A nanobody against the transcriptional regulator MalT

The surface this nanobody covers is mostly helical. A short loop carrying isoleucine and leucine joins two helices, one presenting arginine and tyrosine and the other glutamates and a serine. It belongs to the HTH-type transcriptional regulator MalT from Micromonospora, and the sequence used here may be a single domain of that protein.

The target sequence is: MSDLVRGADERRADEPPKRPAGPERTLDEPLTERELTILRYLQSILSNVEIASELSLSVNTVKTHVRNIYRKLDATRRREAVRRARELRLI

The starting nanobody, 122 residues long, is: QVQLQESGGGLVQPGGSLTLSCAASGYTDLIRLMGWFRQAPGKENEGVAAIVFRTDKITYADSVKGRFTISRDNAKDTVYLRMNSLKPEDTAIYYCASLALHPELGYLYMYWGQGTQVTVSS

This is the structural model for those sequences.
């Protein structure tokens, strides 16, 4: 399994996945477009407050999306959510 | 696509200093943030520092606060990590990363450099 952060594994010849918001082939409940956008920010070190600022959302809205992302990915932590999302090629 | 090139790694004694740089090229107007991650042998990657391009807001991991400083060259798409008071525990491969829009697909992607080794040892 790749790490939560894919620093060394990402090759310069590798383009971003052609299906960055790909079909939810492995999820019973698909991620929404807003959830995918937030998930991509979850790859960074930014806090939920900082993500909210970048997206012009309230912190509570971001927290709700993060909770839903975790539930849909069957994850309990950010690192796990990012790892599972990469394994499923959602990001 | 955004391309990232790190430099500045090397061998340094405990308590020493080192500055890493990361030059971005290709579609750099699409970059939303840049930052640094590191991976020590046998450990998971961890975020170290990031700077948001829209606001210049800076975030540090707790383990490096007060010792590391991230900065950005306003005239160039280059980000620096000045590392002071280095400890053996800071030994790792340091990766530059950028969260940027893909120029054709329009989605945010995390782009990574190749990494630069920092070794802190006597």
């Amino acid at each position: 399994m790749s790490d939560l952060v894919r620093g060394a594994d990402e090759r310069r010849a590798d383009e971003p996945p052609k299906r960055p918001a790909g079909p939810e082939r492995t999820l019973d409940e698909p991620l929404t477009e807003r959830e995918l956008t937030i998930l991509r920010y979850l790859q960074s070190i930014l806090s939920n407050v900082e993500i909210a600022s970048e997206l012009s959302l309230s912190v509570n809205t971001v927290k709700t999306h993060v909770r839903n992302i975790y539930r849909k990915l069957d994850a309990t932590r950010r690192r796990e959510a990012v790892r599972r999302a990469r394994e499923l090629r959602l990001i | 696509q955004v391309q990232l090139q790190e430099s500045g790694g090397g061998l340094v004694q405990p308590g020493g200093s080192l500055t890493l740089s990361c030059a971005a090229s290709g579609y750099t107007d699409l970059i939303r943030l840049m930052g640094w991650f590191r991976q020590a042998p046998g450990k998971e990657n961890e975020g170290v520092a990031a700077i948001v391009f829209r606001t210049d807001k800076i975030t540090y991991a707790d383990s490096v606060k007060g010792r590391f400083t991230i900065s950005r060259d306003n005239a160039k798409d280059t980000v620096y990590l000045r590392m002071n008071s280095l400890k053996p525990e800071d030994t790792a491969i340091y990766y530059c990363a950028s969260l940027a829009l893909h120029p054709e697909l329009g989605y945010l992607y995390m782009y990574w450099g190749q990494g630069t080794q920092v070794t802190v040892s006597s």

Every structure here is predicted, and every statement about binding is inferred from those predictions, with nothing measured. Residues are numbered sequentially along each chain, without an antibody numbering scheme.

At the start, all three of the binder's variable loops meet the target. Leu33 in CDR1 rests on target Tyr41, Ser44 and Leu46. CDR2 covers the target from Ile45 to Glu54, while CDR3 lies over Arg40 to Ser44 and reaches a proline-rich stretch near the target's N-terminus. Framework residues Glu44 and Asn45 meet target Arg79. Each step modifies the best design so far and is compared with it.

Step 1 is Ile58→Thr in CDR2, where the isoleucine only grazes target Glu50. In the prediction, the mutant looks like an improvement, and it is carried forward. Threonine grazes Glu50 too, so the contacts do not explain the gain.

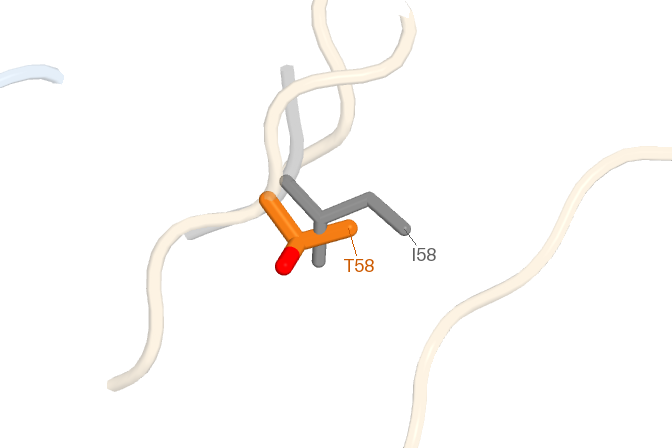
Ile58→Thr, with the old side chain gray and the new one orange; target residues are blue in these close-ups, though none is near enough to appear here. Dashes in these pictures mark polar contacts in a single prediction; the discussion ignores those that don't recur across predictions.

Step 2 is Leu99→Ser in CDR3. The leucine lies against target Arg40 and Tyr41. It seems that this change is very unfavorable to predicted binding, and it is dropped. The variant cannot be placed reliably on the target. Leucine can cover both a tyrosine ring and the hydrocarbon stem of an arginine, which a small, polar serine probably cannot do.

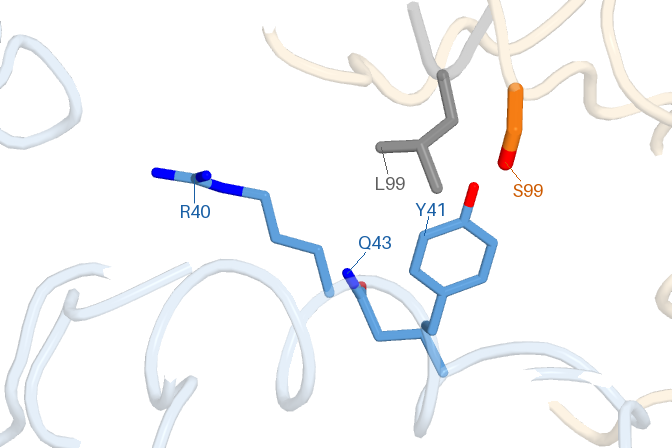
Leu99→Ser, with target Arg40, Tyr41 and Gln43.

Step 3 is Arg54→Phe/Leu99→Ala. Arg54 in CDR2 hydrogen-bonds to target Ser53 and forms a salt bridge with target Glu54, while Leu99 covers Arg40 and Tyr41. In modelled binding, the variant falls far short of the best design so far, and neither change is kept. No dependable bound arrangement emerges. Phenylalanine cannot make arginine's polar bonds and alanine lacks leucine's reach, so either or both could be responsible.

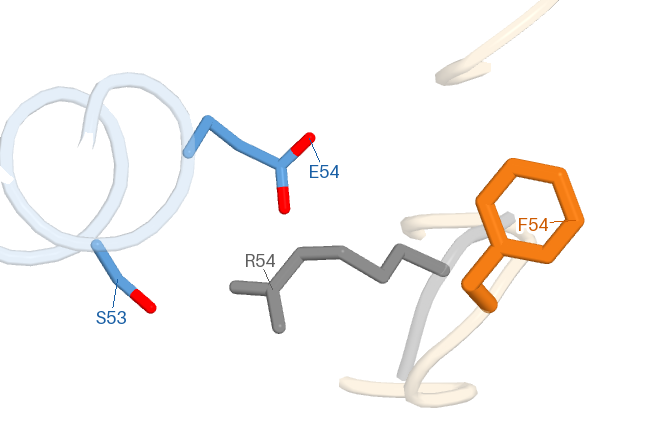
Arg54→Phe, with the variant laid onto the earlier design's pose beside target Ser53 and Glu54.

Step 4 is Tyr107→Phe in CDR3, where the tyrosine leans on target Arg40. Relative to the best design so far, this makes an about equivalent binder in the prediction, and tyrosine stays. Phenylalanine lies against target Arg40 and Pro20, which suggests that the ring is enough and the hydroxyl adds little.

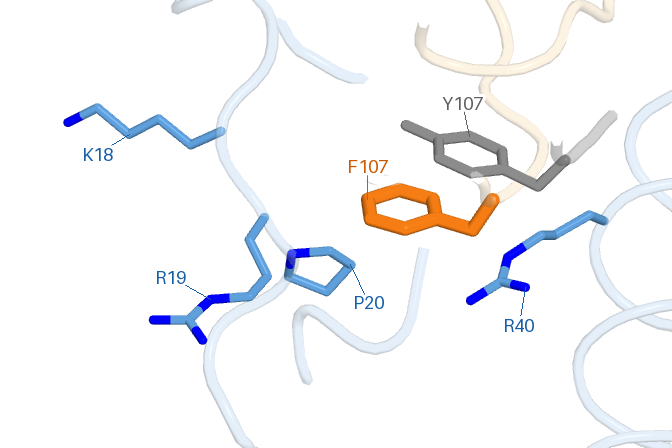
Tyr107→Phe, with target Lys18, Arg19, Pro20 and Arg40.

Step 5 is Arg32→Lys in CDR1, where the arginine just brushes target Tyr41. The change is predicted to make the nanobody bind better, and it joins Thr58 in the best design so far. Lysine has the same marginal contact, but elsewhere binder Lys57 gains a salt bridge with target Glu50. The benefit may therefore be indirect, arising from how the loops settle.

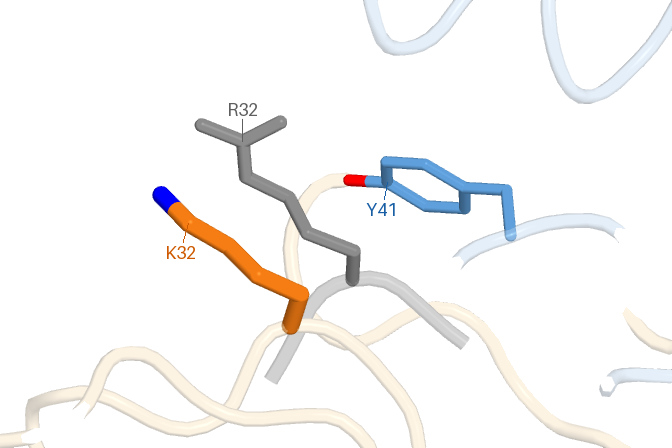
Arg32→Lys, with target Tyr41.

Step 6 is Lys32→Phe, replacing the lysine that now brushes target Tyr41. Introduce it and what you get is a decline in predicted binding, so lysine stays. The ring hardly engages Tyr41, and the binder shifts. Binder Arg54 loses a hydrogen bond to target Ser53, Lys57 loses its bridge to Glu50, and His102 leaves Pro16. Position 32 again seems to act through contacts made elsewhere.

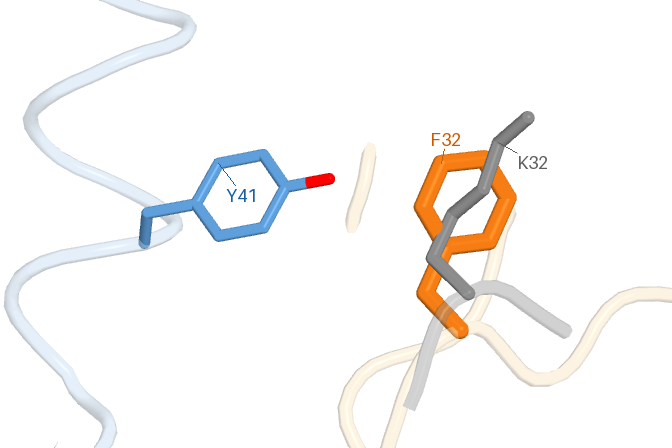
Lys32→Phe, with target Tyr41.

Step 7 is Leu108→Met in CDR3. The leucine sits against target Arg40 and Tyr41, with a backbone hydrogen bond to Arg40. Honestly, the modelled mutant looks like a large step backward, and it is set aside. Methionine keeps all these contacts, so they do not account for the loss. Perhaps compact, branched leucine fits this surface better than a longer, flexible chain.

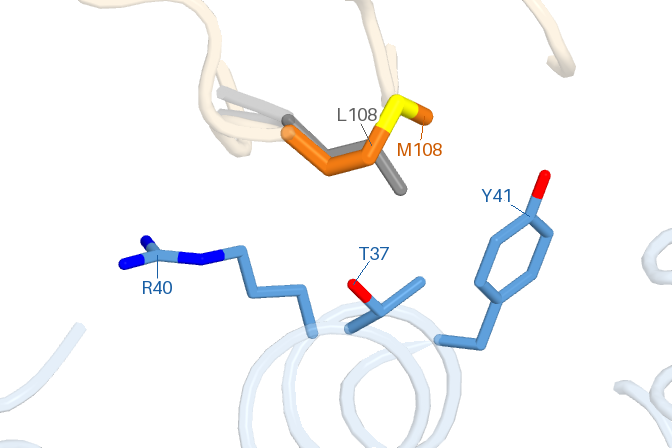
Leu108→Met, with target Thr37, Arg40 and Tyr41.

Step 8 is Leu33→Phe/Tyr111→Lys. Leu33 rests on target Tyr41, Ser44 and Leu46, and Tyr111 in CDR3 on target Pro16. Placed in the best design so far, the pair seems strongly unfavorable to computed binding and is discarded. Phe33 keeps leucine's partners, while Lys111 only skims target Ala13 and Asp14. Binder Phe37 gains contact with target Gln43, but Thr59 loses its packing against Glu50, and Tyr109 against Pro16. A bulkier residue 33 may disturb the seating, though the two changes cannot be separated.

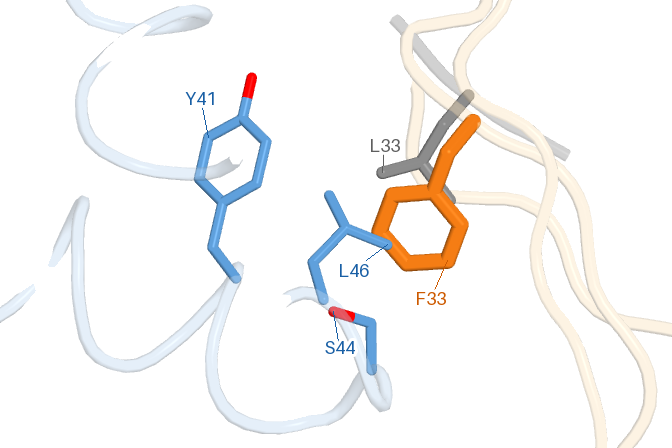
Leu33→Phe, with target Tyr41, Ser44 and Leu46.

Step 9 is Leu99→Thr, at the leucine covering target Arg40 and Tyr41. The variant's predicted binding greatly underperforms the best design so far, and leucine remains. The complex has no trustworthy placement. Threonine is branched, but it is shorter and more polar than leucine and probably leaves the patch poorly covered.

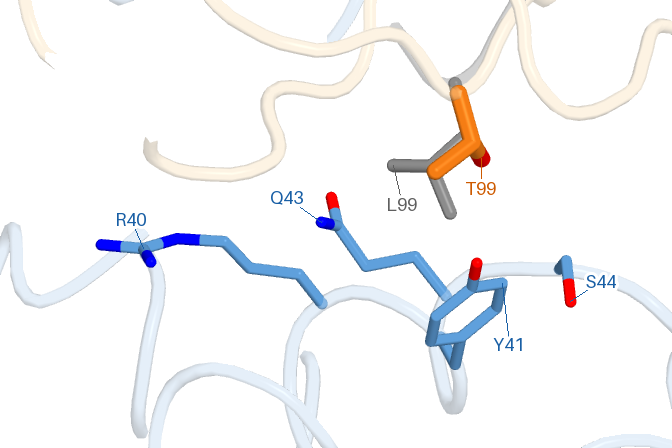
Leu99→Thr, with target Arg40, Tyr41, Gln43 and Ser44.

Step 10 is Lys57→Thr/Tyr109→Val. Lys57 in CDR2 forms the salt bridge with target Glu50, and Tyr109 in CDR3 lies on target Pro16. Relative to the best design so far, the pair makes a better predicted binder, and both changes are carried forward. Thr57 only grazes Glu50, and Val109 has no lasting target contact. The binder moves, with His102 leaving target Pro16 and Tyr107 leaving Pro20. Lost contacts do not explain a gain, and neither change can be credited alone. Still, that salt bridge and the proline contacts appear dispensable.

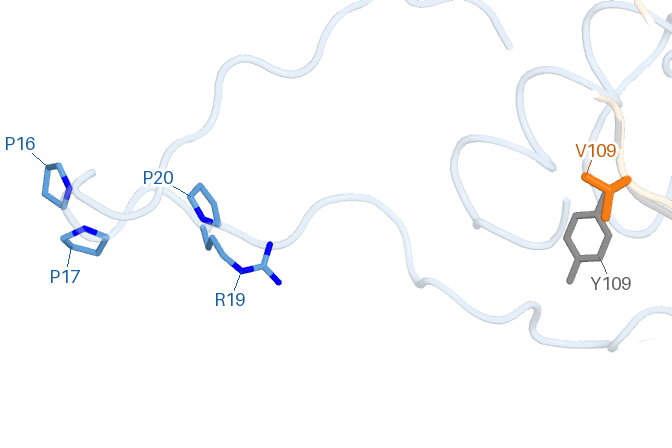
Tyr109→Val, with target Pro16, Pro17, Arg19 and Pro20.

Step 11 is Leu108→Trp, where the leucine still sits against target Arg40 and Tyr41. The change is expected to make the nanobody far less potent at binding, and it is dropped. No convincing complex is predicted. The indole is probably too large, and together with methionine it suggests that shape matters here as well as hydrophobicity.

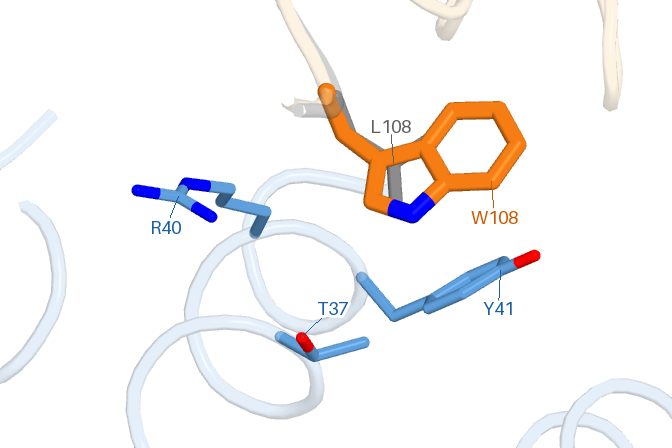
Leu108→Trp, with the variant laid onto the earlier design's pose beside target Thr37, Arg40 and Tyr41.

Step 12 is Leu99→Ser in the updated design, whose leucine still covers target Arg40 and Tyr41. Introduce it and you get a steep decline in computed binding, so leucine is retained. Once more the binder's position is uncertain. The apparent need for nonpolar bulk here has survived the changes elsewhere.

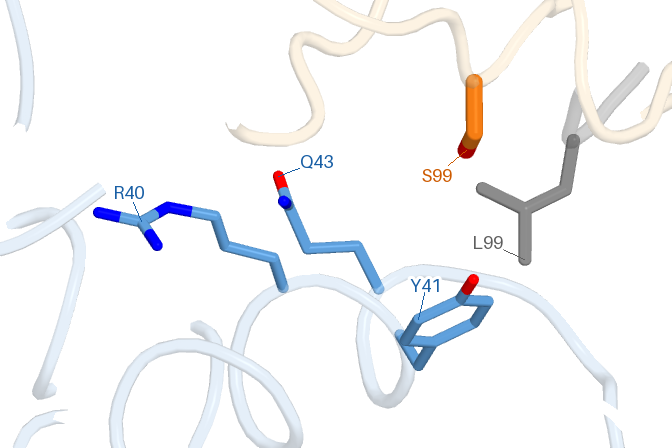
Leu99→Ser, with target Arg40, Tyr41 and Gln43.

Step 13 is Thr55→Asn in CDR2, where the threonine lightly touches target Glu54. Honestly, the prediction looks like a wash, and threonine stays. The binder shifts, and asparagine brushes target Ser53 instead. Trading one small polar residue for another at the edge of the interface probably costs little.

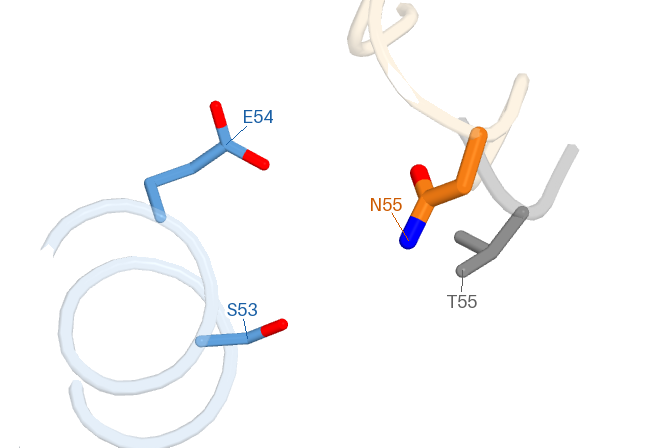
Thr55→Asn, with target Ser53 and Glu54.

Step 14 is Ala50→Tyr in CDR2. The alanine only just reaches target Ile45 and Leu46. It seems that the change is highly unfavorable to modelled binding, and it is not kept. Tyrosine does press against both residues, but binder Leu33 loses its packing with target Tyr41, and Thr59 with Glu50. The ring may act as a wedge, making its own contacts at its neighbours' expense.

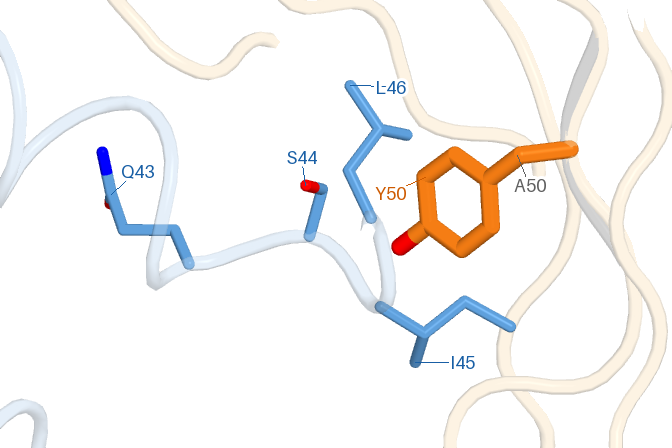
Ala50→Tyr, with the old binder laid onto the new pose beside target Gln43, Ser44, Ile45 and Leu46.

Step 15 is Thr55→Lys, at the threonine that skims target Glu54. The variant's expected binding underperforms the best design so far, which stands. Lysine finds no consistent partner, so the contacts offer little explanation. A positive charge placed near a glutamate does not guarantee a salt bridge.

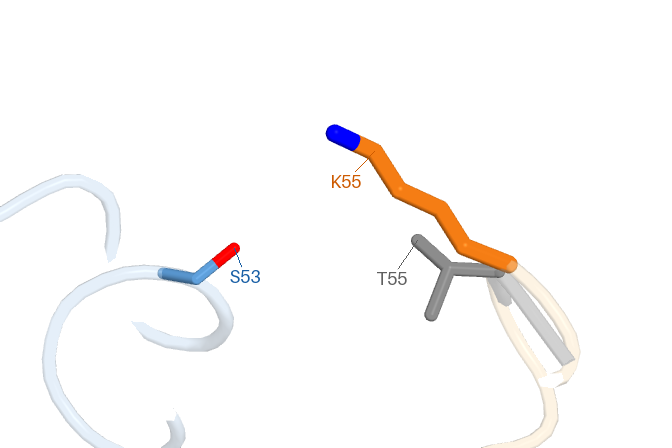
Thr55→Lys, with the old binder laid onto the new pose beside target Ser53.

Step 16 is Leu33→Tyr, at the leucine spanning target Tyr41, Ser44 and Leu46. Relative to the best design so far, this makes a much poorer predicted binder, and leucine stays. Tyrosine keeps Ser44 and Leu46 but loses Tyr41. The binder moves, bringing its Ala50 against target Ile45 and breaking the backbone hydrogen bond between its Asn45 and target Arg79. An aromatic ring is probably too bulky for this site.

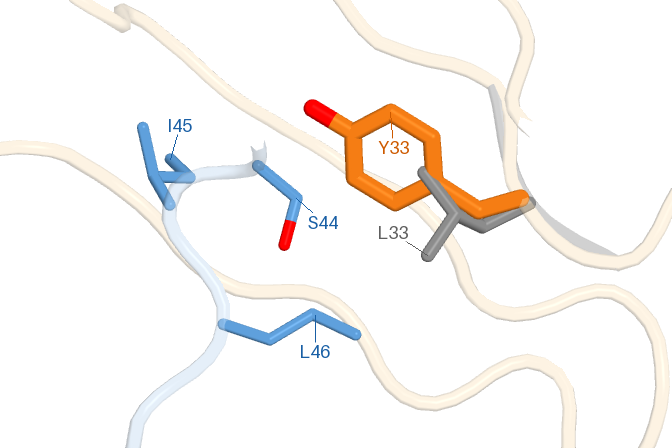
Leu33→Tyr, with the old binder laid onto the new pose beside target Ser44, Ile45 and Leu46.

Step 17 is Leu33→Asn/Tyr107→Gly. Leu33 contacts target Tyr41, Ser44 and Leu46, and Tyr107 leans on target Arg40. The pair is predicted to leave the nanobody far less potent at binding, and it is discarded. Asn33 retains only Leu46, and Gly107 scarcely reaches Arg40. The binder shifts, and its Thr59 loses the hydrogen bond to target Glu50. Both changes remove nonpolar surface, a plausible cause, but their shares are unknown.

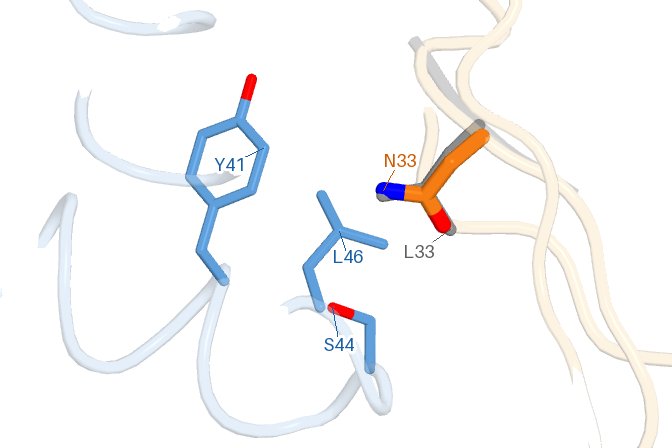
Leu33→Asn, with target Tyr41, Ser44 and Leu46.

The best design overall carries Arg32→Lys/Lys57→Thr/Ile58→Thr/Tyr109→Val. It is predicted to bind far better than the starting nanobody, and its interface is modelled with confidence.

Its sequence is: QVQLQESGGGLVQPGGSLTLSCAASGYTDLIKLMGWFRQAPGKENEGVAAIVFRTDTTTYADSVKGRFTISRDNAKDTVYLRMNSLKPEDTAIYYCASLALHPELGYLVMYWGQGTQVTVSS

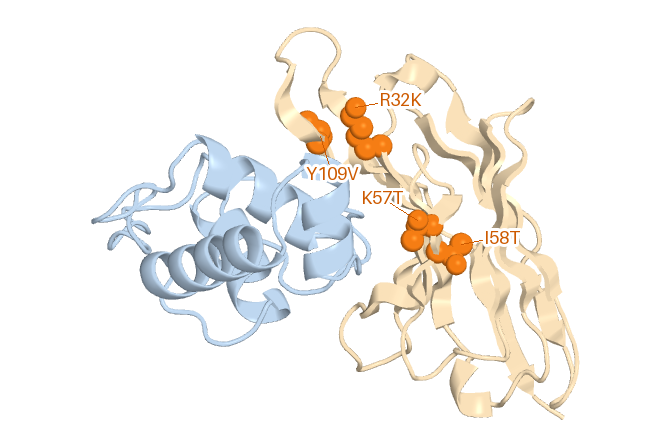
The whole final complex, with the target pale blue, the binder pale orange and the side chains that differ from the start as orange spheres.

Against this target, the predictions favor leucine at binder positions 33, 99 and 108. All three meet target Tyr41, with Leu99 and Leu108 also covering Arg40, and Leu33 reaching Ser44 and Leu46. Beside them, either tyrosine or phenylalanine serves at 107. Polar contacts surround this core: binder Arg54 with target Ser53 and Glu54, binder Thr59 with target Glu50, and binder Glu44 and Asn45 with target Arg79. These persist in the best design, as does the packing of binder Val52 and Met110, though none is tested alone.

The predicted gains come from the margins, with lysine at 32, threonine at 58, and Thr57 together with Val109. The predictions argue against small polar residues at 99, methionine or tryptophan at 108, an aromatic ring at 32, 33 or 50, and lysine at 55. They favor keeping the leucines intact, leaving position 50 small, and adjusting the residues around them.